# Substitutions in an antibody Fv directed at methylated-DNA--protein-cysteine methyltransferase

The target is methylated-DNA--protein-cysteine methyltransferase from core chlorophytes, possibly a single domain of it.

Target sequence: MTIDRPPTAYEERVYTMCSAIPKGRVTTYGDMAKALSPPSCARAVGQAMRRNPFAPKVPCHRVVASDLKLGGFKGSWGTETANVKLKRQMLLEEGVEIEGDLIGRHCVVRAGELQRLVAGKK

Starting heavy (HC) and light (LC) variable domains, each numbered sequentially: VH: EVQLVQSGAEVKKPGSSVKVSCKASGYTFTNYPIHWVRQAPGQGLEWIGYIIPRLGITKYAQKFQGRVTLTSDKSTSTAYMELSSLRSEDTAVYYCAREVGGDRAFDVWGQGTTVTVSS VL: DIQMTQSPSSLSASVGDRVTITCRASEHIDYFLSWYQQKPGKVPKLLIYNADNLAEGVPSRFSGSGSGTDFTLTISSLQPEDVATYYCQHNSVETSTFGQGTRLEIK

In silico complex, binder last:
């Protein structure tokens, strides 16, 4: 039996914000956390992204670590390694510039711009 | 059994609107995007847009932007497509389809709703 | 917007023939392409997702290949029940686009 619980209210806010990230752009877990109202922390945003049932329409692949590297999180996991490879492929398809595993800084949406994008979607 | 069941055929005059329903059963409705696709007589498949029922997020094909509205009712597990300012070239079979998350594919399709626009 | 162009638009083949249908994307779409079969009077049916994965219940004579911009659907030995129109599709976060279709008939 697949446990298919609905997202929490917090998770819905995170996913709504994630949906505002444009094609060809990324943001960081930290910038998302800062942009939320009330603000959150990068780890909580990361947990919400890992549980995202709407991928890729809610584009969790557009959220990266603050060092802008696509390599795994701290430490490598088999599932995490496969997810990083898929994430890279999706970002390249969308036109994100990646050199090695490093994302081009011009692709990054910071918290302030992200808040404006979310507000504009209303 | 996963099913999408659509409302019946519609005959409409130019300039009017149509609202087609798509009732889901056999799965958790709010966890899957619902797409709308149409097919004019003798023609190919044309994507209209999608809705994520849980979040109310919609995207529309540029061609339909401003004329189409996608909504859903979580309590009845029903998605709706409303198309306004109808023209004769909107005559088509309209399908709803469920997207399988991660696979980017439409695995379950409704039976289709024929909309005929004639003067 | 991405355009999906199928070739050929139609074809006739004999039972047992190897049939190849191609789909070209106007932009690089990696492997994010699906194939659908629509038999006369029926709703579309998913055949292939992510370029080369068979959907559940699809006969093994169907296969998909390609990445980037050029994709191929192959029927290794055509059967009478394969008479249909075939569509490729790219489905992204913001948009979805179908090819114009390839109509397959039996000689």
């Amino acid at each position: 039996m697949t446990i298919d619980r609905p997202p929490t209210a917090y998770e819905e806010r995170v996913y709504t914000m994630c949906s505002a990230i444009p094609k060809g752009r990324v943001t960081t877990y930290g910038d998302m956390a800062k942009a939320l109202s009330p603000p959150s922390c990068a780890r909580a945003v990361g947990q919400a992204m890992r549980r995202n049932p709407f991928a890729p329409k809610v584009p969790c692949h557009r959220v990266v670590a603050s060092d802008l590297k696509l390599g795994g999180f701290k430490g490598s996991w088999g599932t995490e390694t496969a997810n990083v490879k898929l994430k890279r492929q999706m970002l390249l398809e969308e036109g994100v510039e990646i050199e090695g595993d490093l994302i081009g800084r011009h692709c990054v949406v910071r918290a302030g711009e992200l808040q404006r994008l979310v507000a504009g979607k209303k | 059994e996963v099913q999408l069941v659509q409302s019946g055929a519609e005959v409409k005059k130019p300039g009017s609107s149509v609202k087609v329903s798509c009732k889901a059963s056999g799965y958790t409705f709010t966890n899957y995007p619902i797409h709308w696709v149409r097919q004019a007589p003798g023609q190919g498949l044309e994507w209209i847009g999608y809705i994520i029922p849980r979040l109310g997020i919609t995207k529309y094909a540029q061609k339909f932007q401003g004329r189409v509205t996608l909504t859903s009712d979580k309590s009845t597990s029903t998605a709706y497509m409303e198309l306004s300012s109808l023209r004769s070239e909107d005559t088509a079979v309209y399908y709803c389809a469920r997207e399988v998350g991660g696979d980017r594919a439409f695995d379950v399709w409704g039976q289709g709703t024929t909309v005929t626009v004639s003067s | 917007d991405i355009q999906m162009t199928q070739s050929p638009s139609s074809l006739s083949a004999s039972v047992g023939d190897r049939v190849t249908i191609t789909c070209r994307a106007s932009e690089h779409i990696d492997y994010f392409l699906s194939w659908y079969q629509q038999k006369p009077g029926k709703v579309p049916k998913l055949l292939i997702y992510n370029a080369d994965n068979l959907a559940e219940g699809v006969p093994s004579r169907f296969s998909g290949s390609g990445s980037g911009t050029d994709f191929t659907l192959t029927i290794s030995s055509l059967q009478p029940e394969d008479v249909a129109t075939y569509y490729c599709q790219h489905n992204s976060v913001e948009t979805s686009t179908f090819g114009q279709g390839t109509r397959l008939e039996i000689k």

All structures and effects on binding are computational predictions rather than measurements.

## Step 1. LC D30I

LC Asp30, in CDR-L1, rests against target Gln89. The binder bearing D30I is predicted to engage the target far more tightly than the starting design does, and becomes the parent sequence.

Ile30 touches both Gln89 and Met90 of the target, and a hydrophobic side chain probably suits this helix better than a carboxylate near target Glu93. Elsewhere, HC Leu55 reaches target Tyr15, while losses include the salt bridge from HC Arg104 to Glu93.

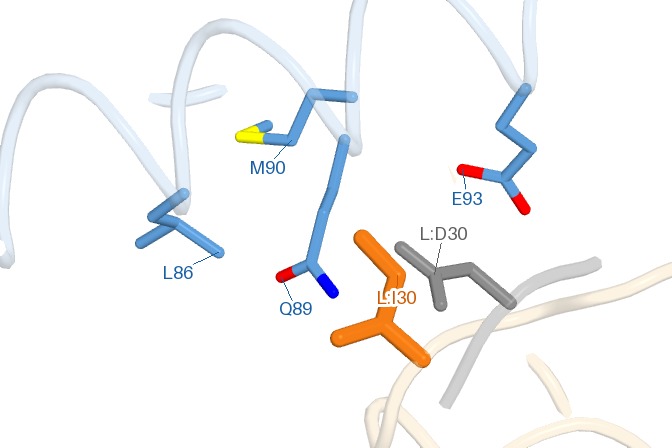
LC D30I beside target Gln89 and Met90, with the old side chain gray, the new one orange and target residues blue. Throughout, dashed lines are the polar contacts of just the one model drawn; the discussion ignores those that don't recur across predictions.

## Step 2. HC L55Y/G102A and LC V93I

HC Leu55 contacts target Glu12, Tyr15 and Phe54, HC Gly102 forms a backbone hydrogen bond with target Ala55, and LC Val93 touches target Pro56, Lys57, Pro59 and Arg62. With these substitutions, predicted affinity falls sharply.

No reliable binding mode emerges. Each replacement is larger, so crowding is possible, but no individual cause can be identified.

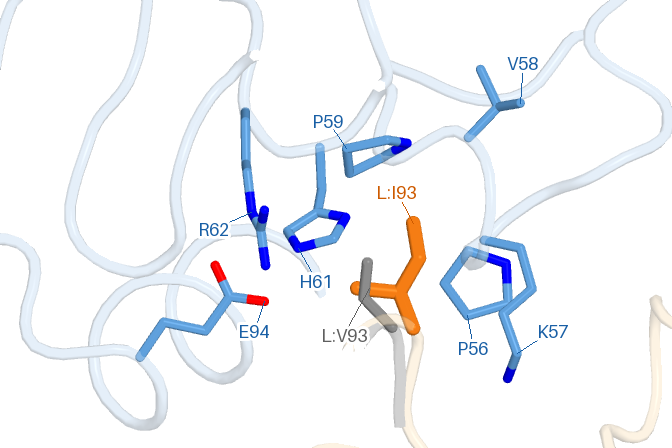
LC V93I, overlaid on the parent pose, near target Pro56, Lys57, Pro59 and Arg62.

## Step 3. HC E99Y and LC I30T/V93Y

HC Glu99 forms a salt bridge with target Lys57, LC Ile30 contacts target Gln89 and Met90, and LC Val93 lies against the loop spanning target Pro56 to Arg62. In this variant, modelled recognition is much poorer.

Tyr99 hydrogen-bonds to the target Ala55 backbone but cannot pair its charge with Lys57, which also loses its bond to LC Asn91. Thr30 gives up Met90, and Tyr93 retains only Pro56 of its former partners. Weaker coordination of Lys57 and lost nonpolar contact may both contribute.

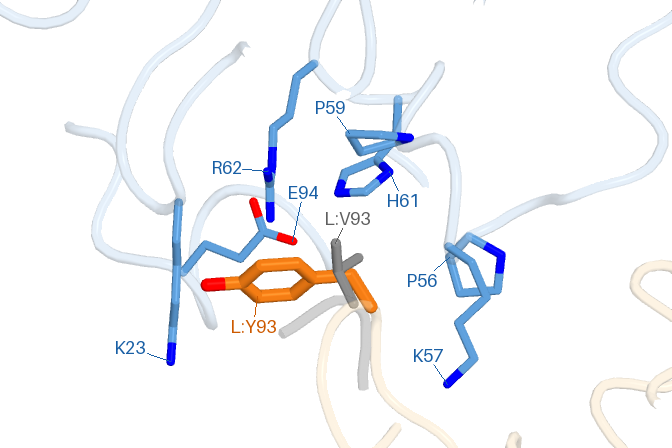
LC V93Y near target Pro56, Lys57, Pro59, Arg62 and Glu94.

## Step 4. HC Y50R/E99G and LC N91H

All three original residues meet target Lys57: HC Tyr50 by packing, HC Glu99 by a salt bridge and LC Asn91 by a hydrogen bond. This binder is predicted to engage the target far less tightly than the parent sequence does.

Its placement is uncertain. Removing an acid and adding an arginine plausibly makes the site inhospitable to lysine.

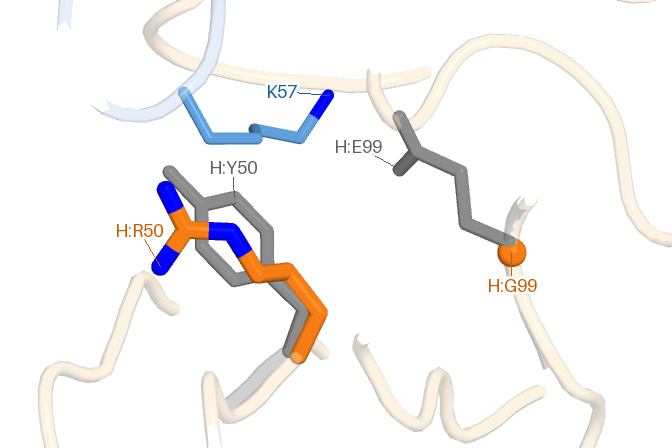
HC Y50R/E99G, overlaid on the parent pose, around target Lys57.

## Step 5. HC G102D/D103L

In CDR-H3, HC Gly102 bonds backbone to backbone with target Ala55, whereas HC Asp103 has no stable partner on the target. With G102D/D103L, predicted affinity rises, and both substitutions are carried forward.

Neither new residue contacts the target consistently, so the contacts leave the gain unexplained.

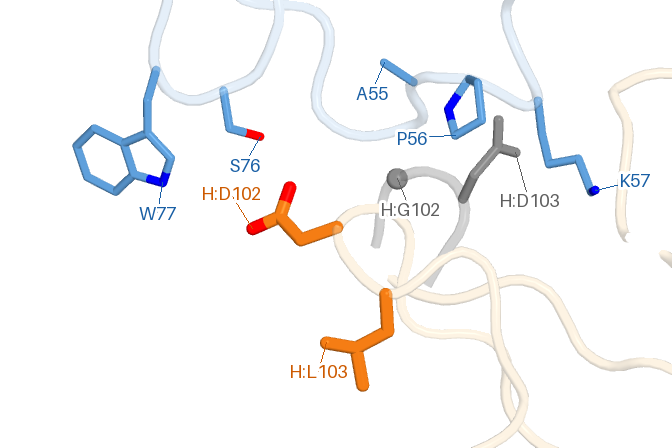
HC G102D/D103L with target Ala55, Pro56, Lys57, Ser76 and Trp77.

## Step 6. HC R54K/L55Y/G101A

HC Arg54 lies against target Pro7 and Phe54 and forms a salt bridge with target Glu12. HC Leu55 contacts target Glu12, Tyr15 and Phe54, and HC Gly101 grazes target Ala55 and Pro56. In this variant, computed recognition is much poorer.

Tyr55 keeps the leucine's partners and Ala101 remains peripheral, but Lys54 only brushes Glu12. Positive charge alone may be unable to replace arginine's reach and flat guanidinium group.

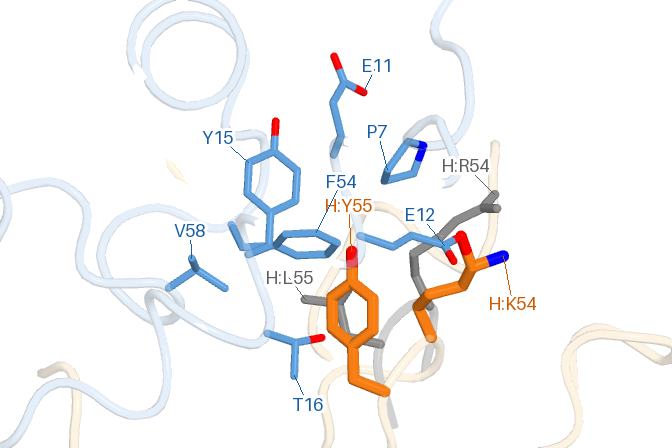
HC R54K/L55Y near target Pro7, Glu12, Tyr15 and Phe54.

## Step 7. HC R54Y/I57K and LC V93E

HC Arg54 pairs with target Glu12, HC Ile57 rests on target Ser19, and LC Val93 touches target Pro56, Lys57, Pro59 and Arg62. The binder bearing these substitutions is expected to engage the target far less tightly than the parent sequence does.

Tyr54 hydrogen-bonds to Glu12 and the target Pro7 backbone, and HC Lys57 to the backbone of target Lys57. Glu93 of the LC forms a salt bridge with Arg62, while LC Glu94 loses its own. The new polar contacts apparently fail to offset the lost charge pairs and proline packing.

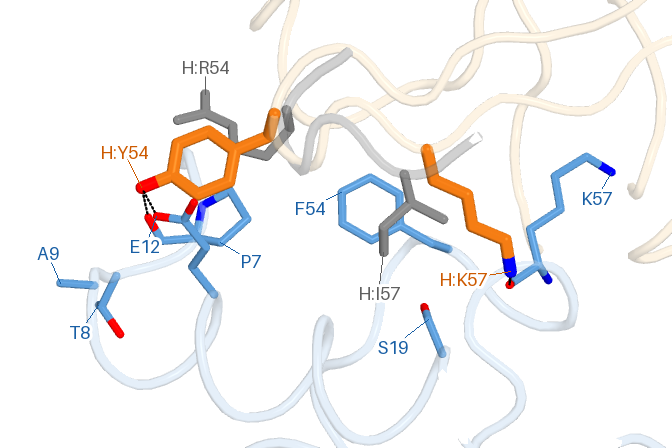
HC R54Y/I57K near target Pro7, Glu12, Ser19, Phe54 and Lys57.

## Step 8. HC K59W and LC H28Y

HC Lys59 sits near the like charge of target Lys121, and LC His28 skims target Glu93. With these substitutions, predicted affinity stays about where it was, and the parent sequence is retained.

Trp59 lies against Lys121, and Tyr28 hydrogen-bonds to target Gln89. Both look favorable, so these positions may contribute little, or their effects may cancel.

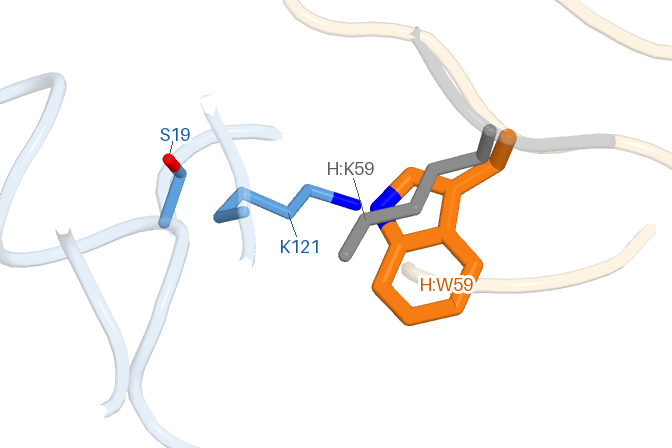
HC K59W beside target Ser19 and Lys121.

## Step 9. HC L55I/G101W and LC I29T

HC Leu55 contacts target Glu12, Tyr15 and Phe54, HC Gly101 grazes target Ala55 and Pro56, and LC Ile29 brushes target Glu93. In this variant, predicted recognition is poorer.

Trp101 reaches target Ala55, Ser76 and Trp77, and Thr29 hydrogen-bonds to Glu93. However, Ile55 misses Tyr15, and HC Arg54 loses its salt bridge to Glu12. These losses may outweigh the additions.

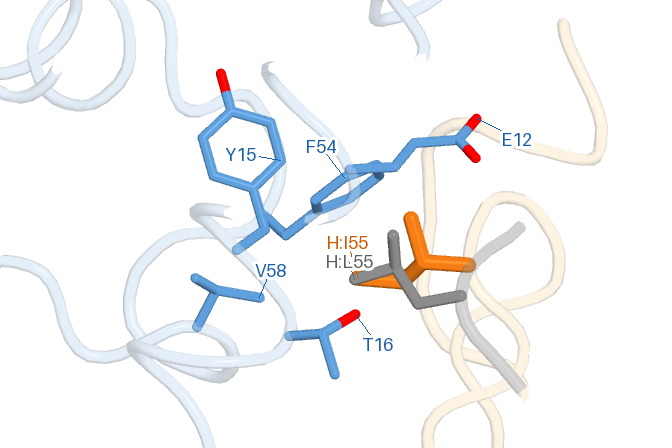
HC L55I near target Glu12, Tyr15 and Phe54.

## Step 10. HC I57V/V100L/G101L

HC Ile57 rests on target Ser19, HC Val100 makes no lasting contact, and HC Gly101 lightly touches target Ala55 and Pro56. This binder is predicted to engage the target more tightly than the parent sequence does, and replaces it.

Leu101 settles against target Phe54, Pro56 and Lys57, while Leu100 still has no steady partner. Val57 adds target Thr16, and HC Lys59 hydrogen-bonds to the Ser19 backbone. Added nonpolar packing is a plausible explanation, although no substitution is tested alone.

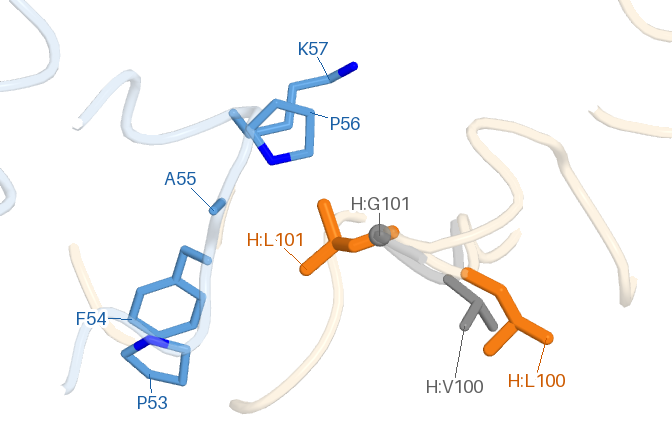
HC V100L/G101L near target Phe54, Ala55, Pro56 and Lys57.

## Step 11. HC L55F and LC I30V/S92P

HC Leu55 contacts target Glu12, Tyr15 and Phe54, LC Ile30 contacts target Gln89 and Met90, and LC Ser92 forms a backbone hydrogen bond with target Lys57. With these substitutions, computed affinity falls.

All three positions keep their partners, with Phe55 adding target Val58 and Val30 a backbone bond to target Glu93. However, HC Ile52 leaves Phe54, and HC Lys59 loses its bond to target Ser19. The larger ring may displace CDR-H2, though the cause is unclear.

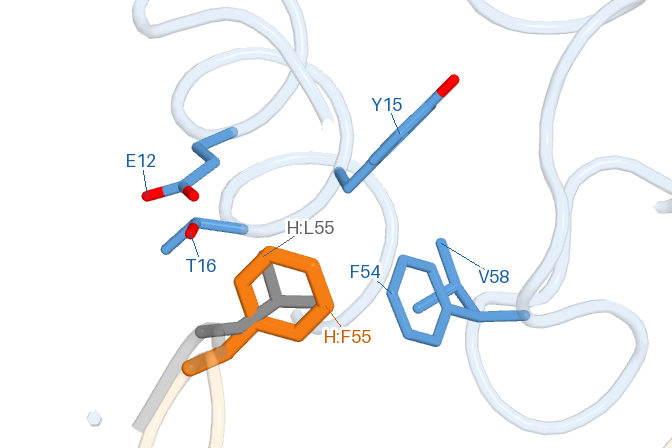
HC L55F near target Glu12, Tyr15, Phe54 and Val58.

## Step 12. HC L55Q and LC H28Q

HC Leu55 lies against target Glu12, Tyr15 and Phe54, whereas LC His28 only skims target Glu93. In this variant, modelled recognition is much poorer.

No dependable pose is obtained. Since position 28 accepts tyrosine in step 8, the likelier cause is the polar amide placed against two aromatic target residues.

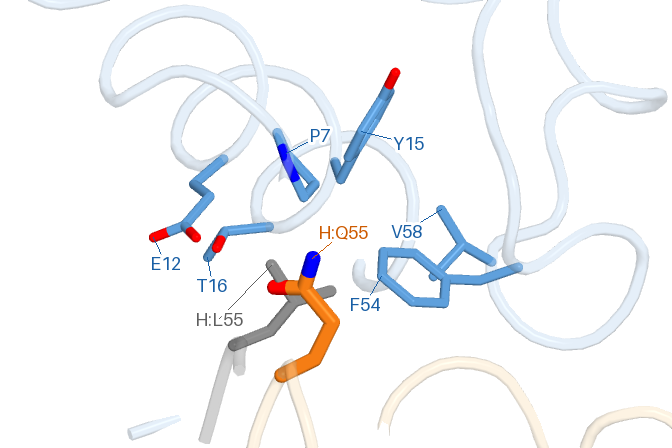
HC L55Q near target Glu12, Tyr15 and Phe54.

## Step 13. HC Y50E and LC N91Y/E94D

HC Tyr50 lies against target Lys57, LC Asn91 hydrogen-bonds to it, and LC Glu94 pairs with target Arg62. This binder is predicted to engage the target far less tightly than the parent sequence does.

Glu50 adds a salt bridge to Lys57, and Asp94 keeps the one to Arg62. Tyr91 touches Lys57 without hydrogen-bonding, and LC Val93 leaves Arg62. Another acid seemingly cannot compensate for altering the fit around the lysine.

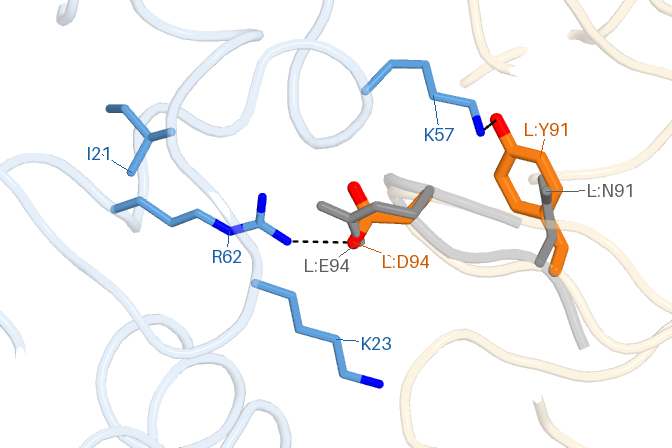
LC N91Y/E94D near target Lys57 and Arg62.

## Step 14. HC R54K and LC I30A/E94Y

HC Arg54 and LC Glu94 form salt bridges with target Glu12 and Arg62, respectively, and LC Ile30 contacts target Gln89 and Met90. With these substitutions, predicted affinity falls sharply.

The complex cannot be modelled with confidence. Disturbing two charge pairs while shortening a hydrophobic side chain probably removes too much support.

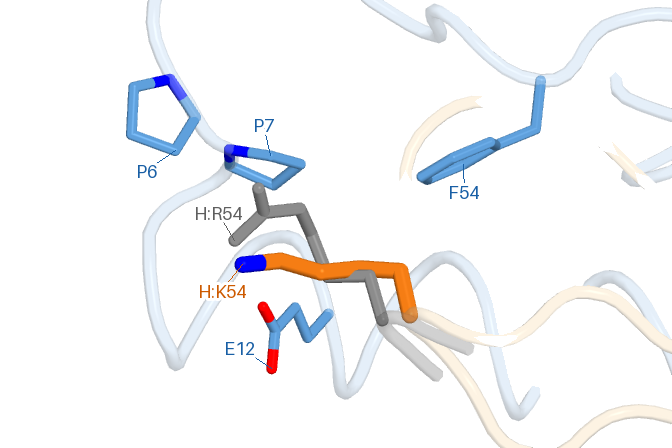
HC R54K near target Pro6, Pro7, Glu12 and Phe54.

## Final design and target preferences

The best design, from step 10, combines HC I57V/V100L/G101L/G102D/D103L with LC D30I. It is predicted to bind far better than the starting design, with a confidently modelled interface.

Final sequence: VH: EVQLVQSGAEVKKPGSSVKVSCKASGYTFTNYPIHWVRQAPGQGLEWIGYIIPRLGVTKYAQKFQGRVTLTSDKSTSTAYMELSSLRSEDTAVYYCARELLDLRAFDVWGQGTTVTVSS VL: DIQMTQSPSSLSASVGDRVTITCRASEHIIYFLSWYQQKPGKVPKLLIYNADNLAEGVPSRFSGSGSGTDFTLTISSLQPEDVATYYCQHNSVETSTFGQGTRLEIK

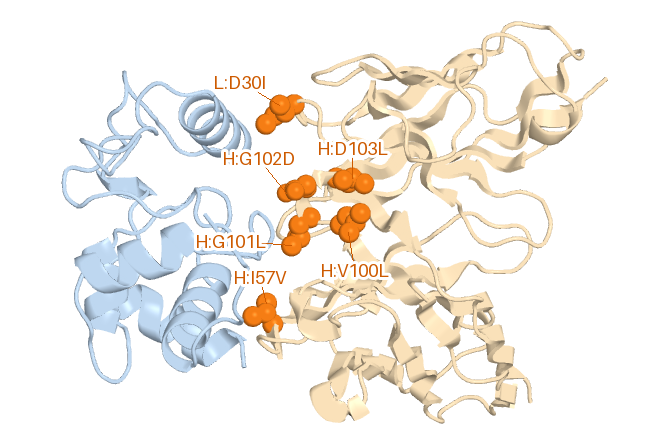
The final complex, with the target pale blue, the binder pale orange and side chains that differ from the start as orange spheres.

The predictions favor enclosing target Lys57 with an aromatic at HC Tyr50, an acid at HC Glu99 and hydrogen bonds from LC Asn91 and the LC Ser92 backbone. They also favor two further charge pairs, HC Arg54 with target Glu12 and LC Glu94 with target Arg62.

Around these, aliphatic side chains are preferred: LC Ile30 on target Gln89 and Met90, HC Leu55 on Tyr15 and Phe54, HC Leu101 on Phe54 and Pro56, HC Val57 on Thr16 and Ser19, and LC Val93 on Pro59 and Arg62. Only LC D30I is tested alone, so the other preferences are inferred from combinations.

The predictions argue against an acid at LC 30, replacing HC Arg54 even with lysine, and rebuilding the site around target Lys57. Every variant altering HC Leu55 or LC Val93 also fares worse, and extra polar contacts do not reliably make up for lost packing.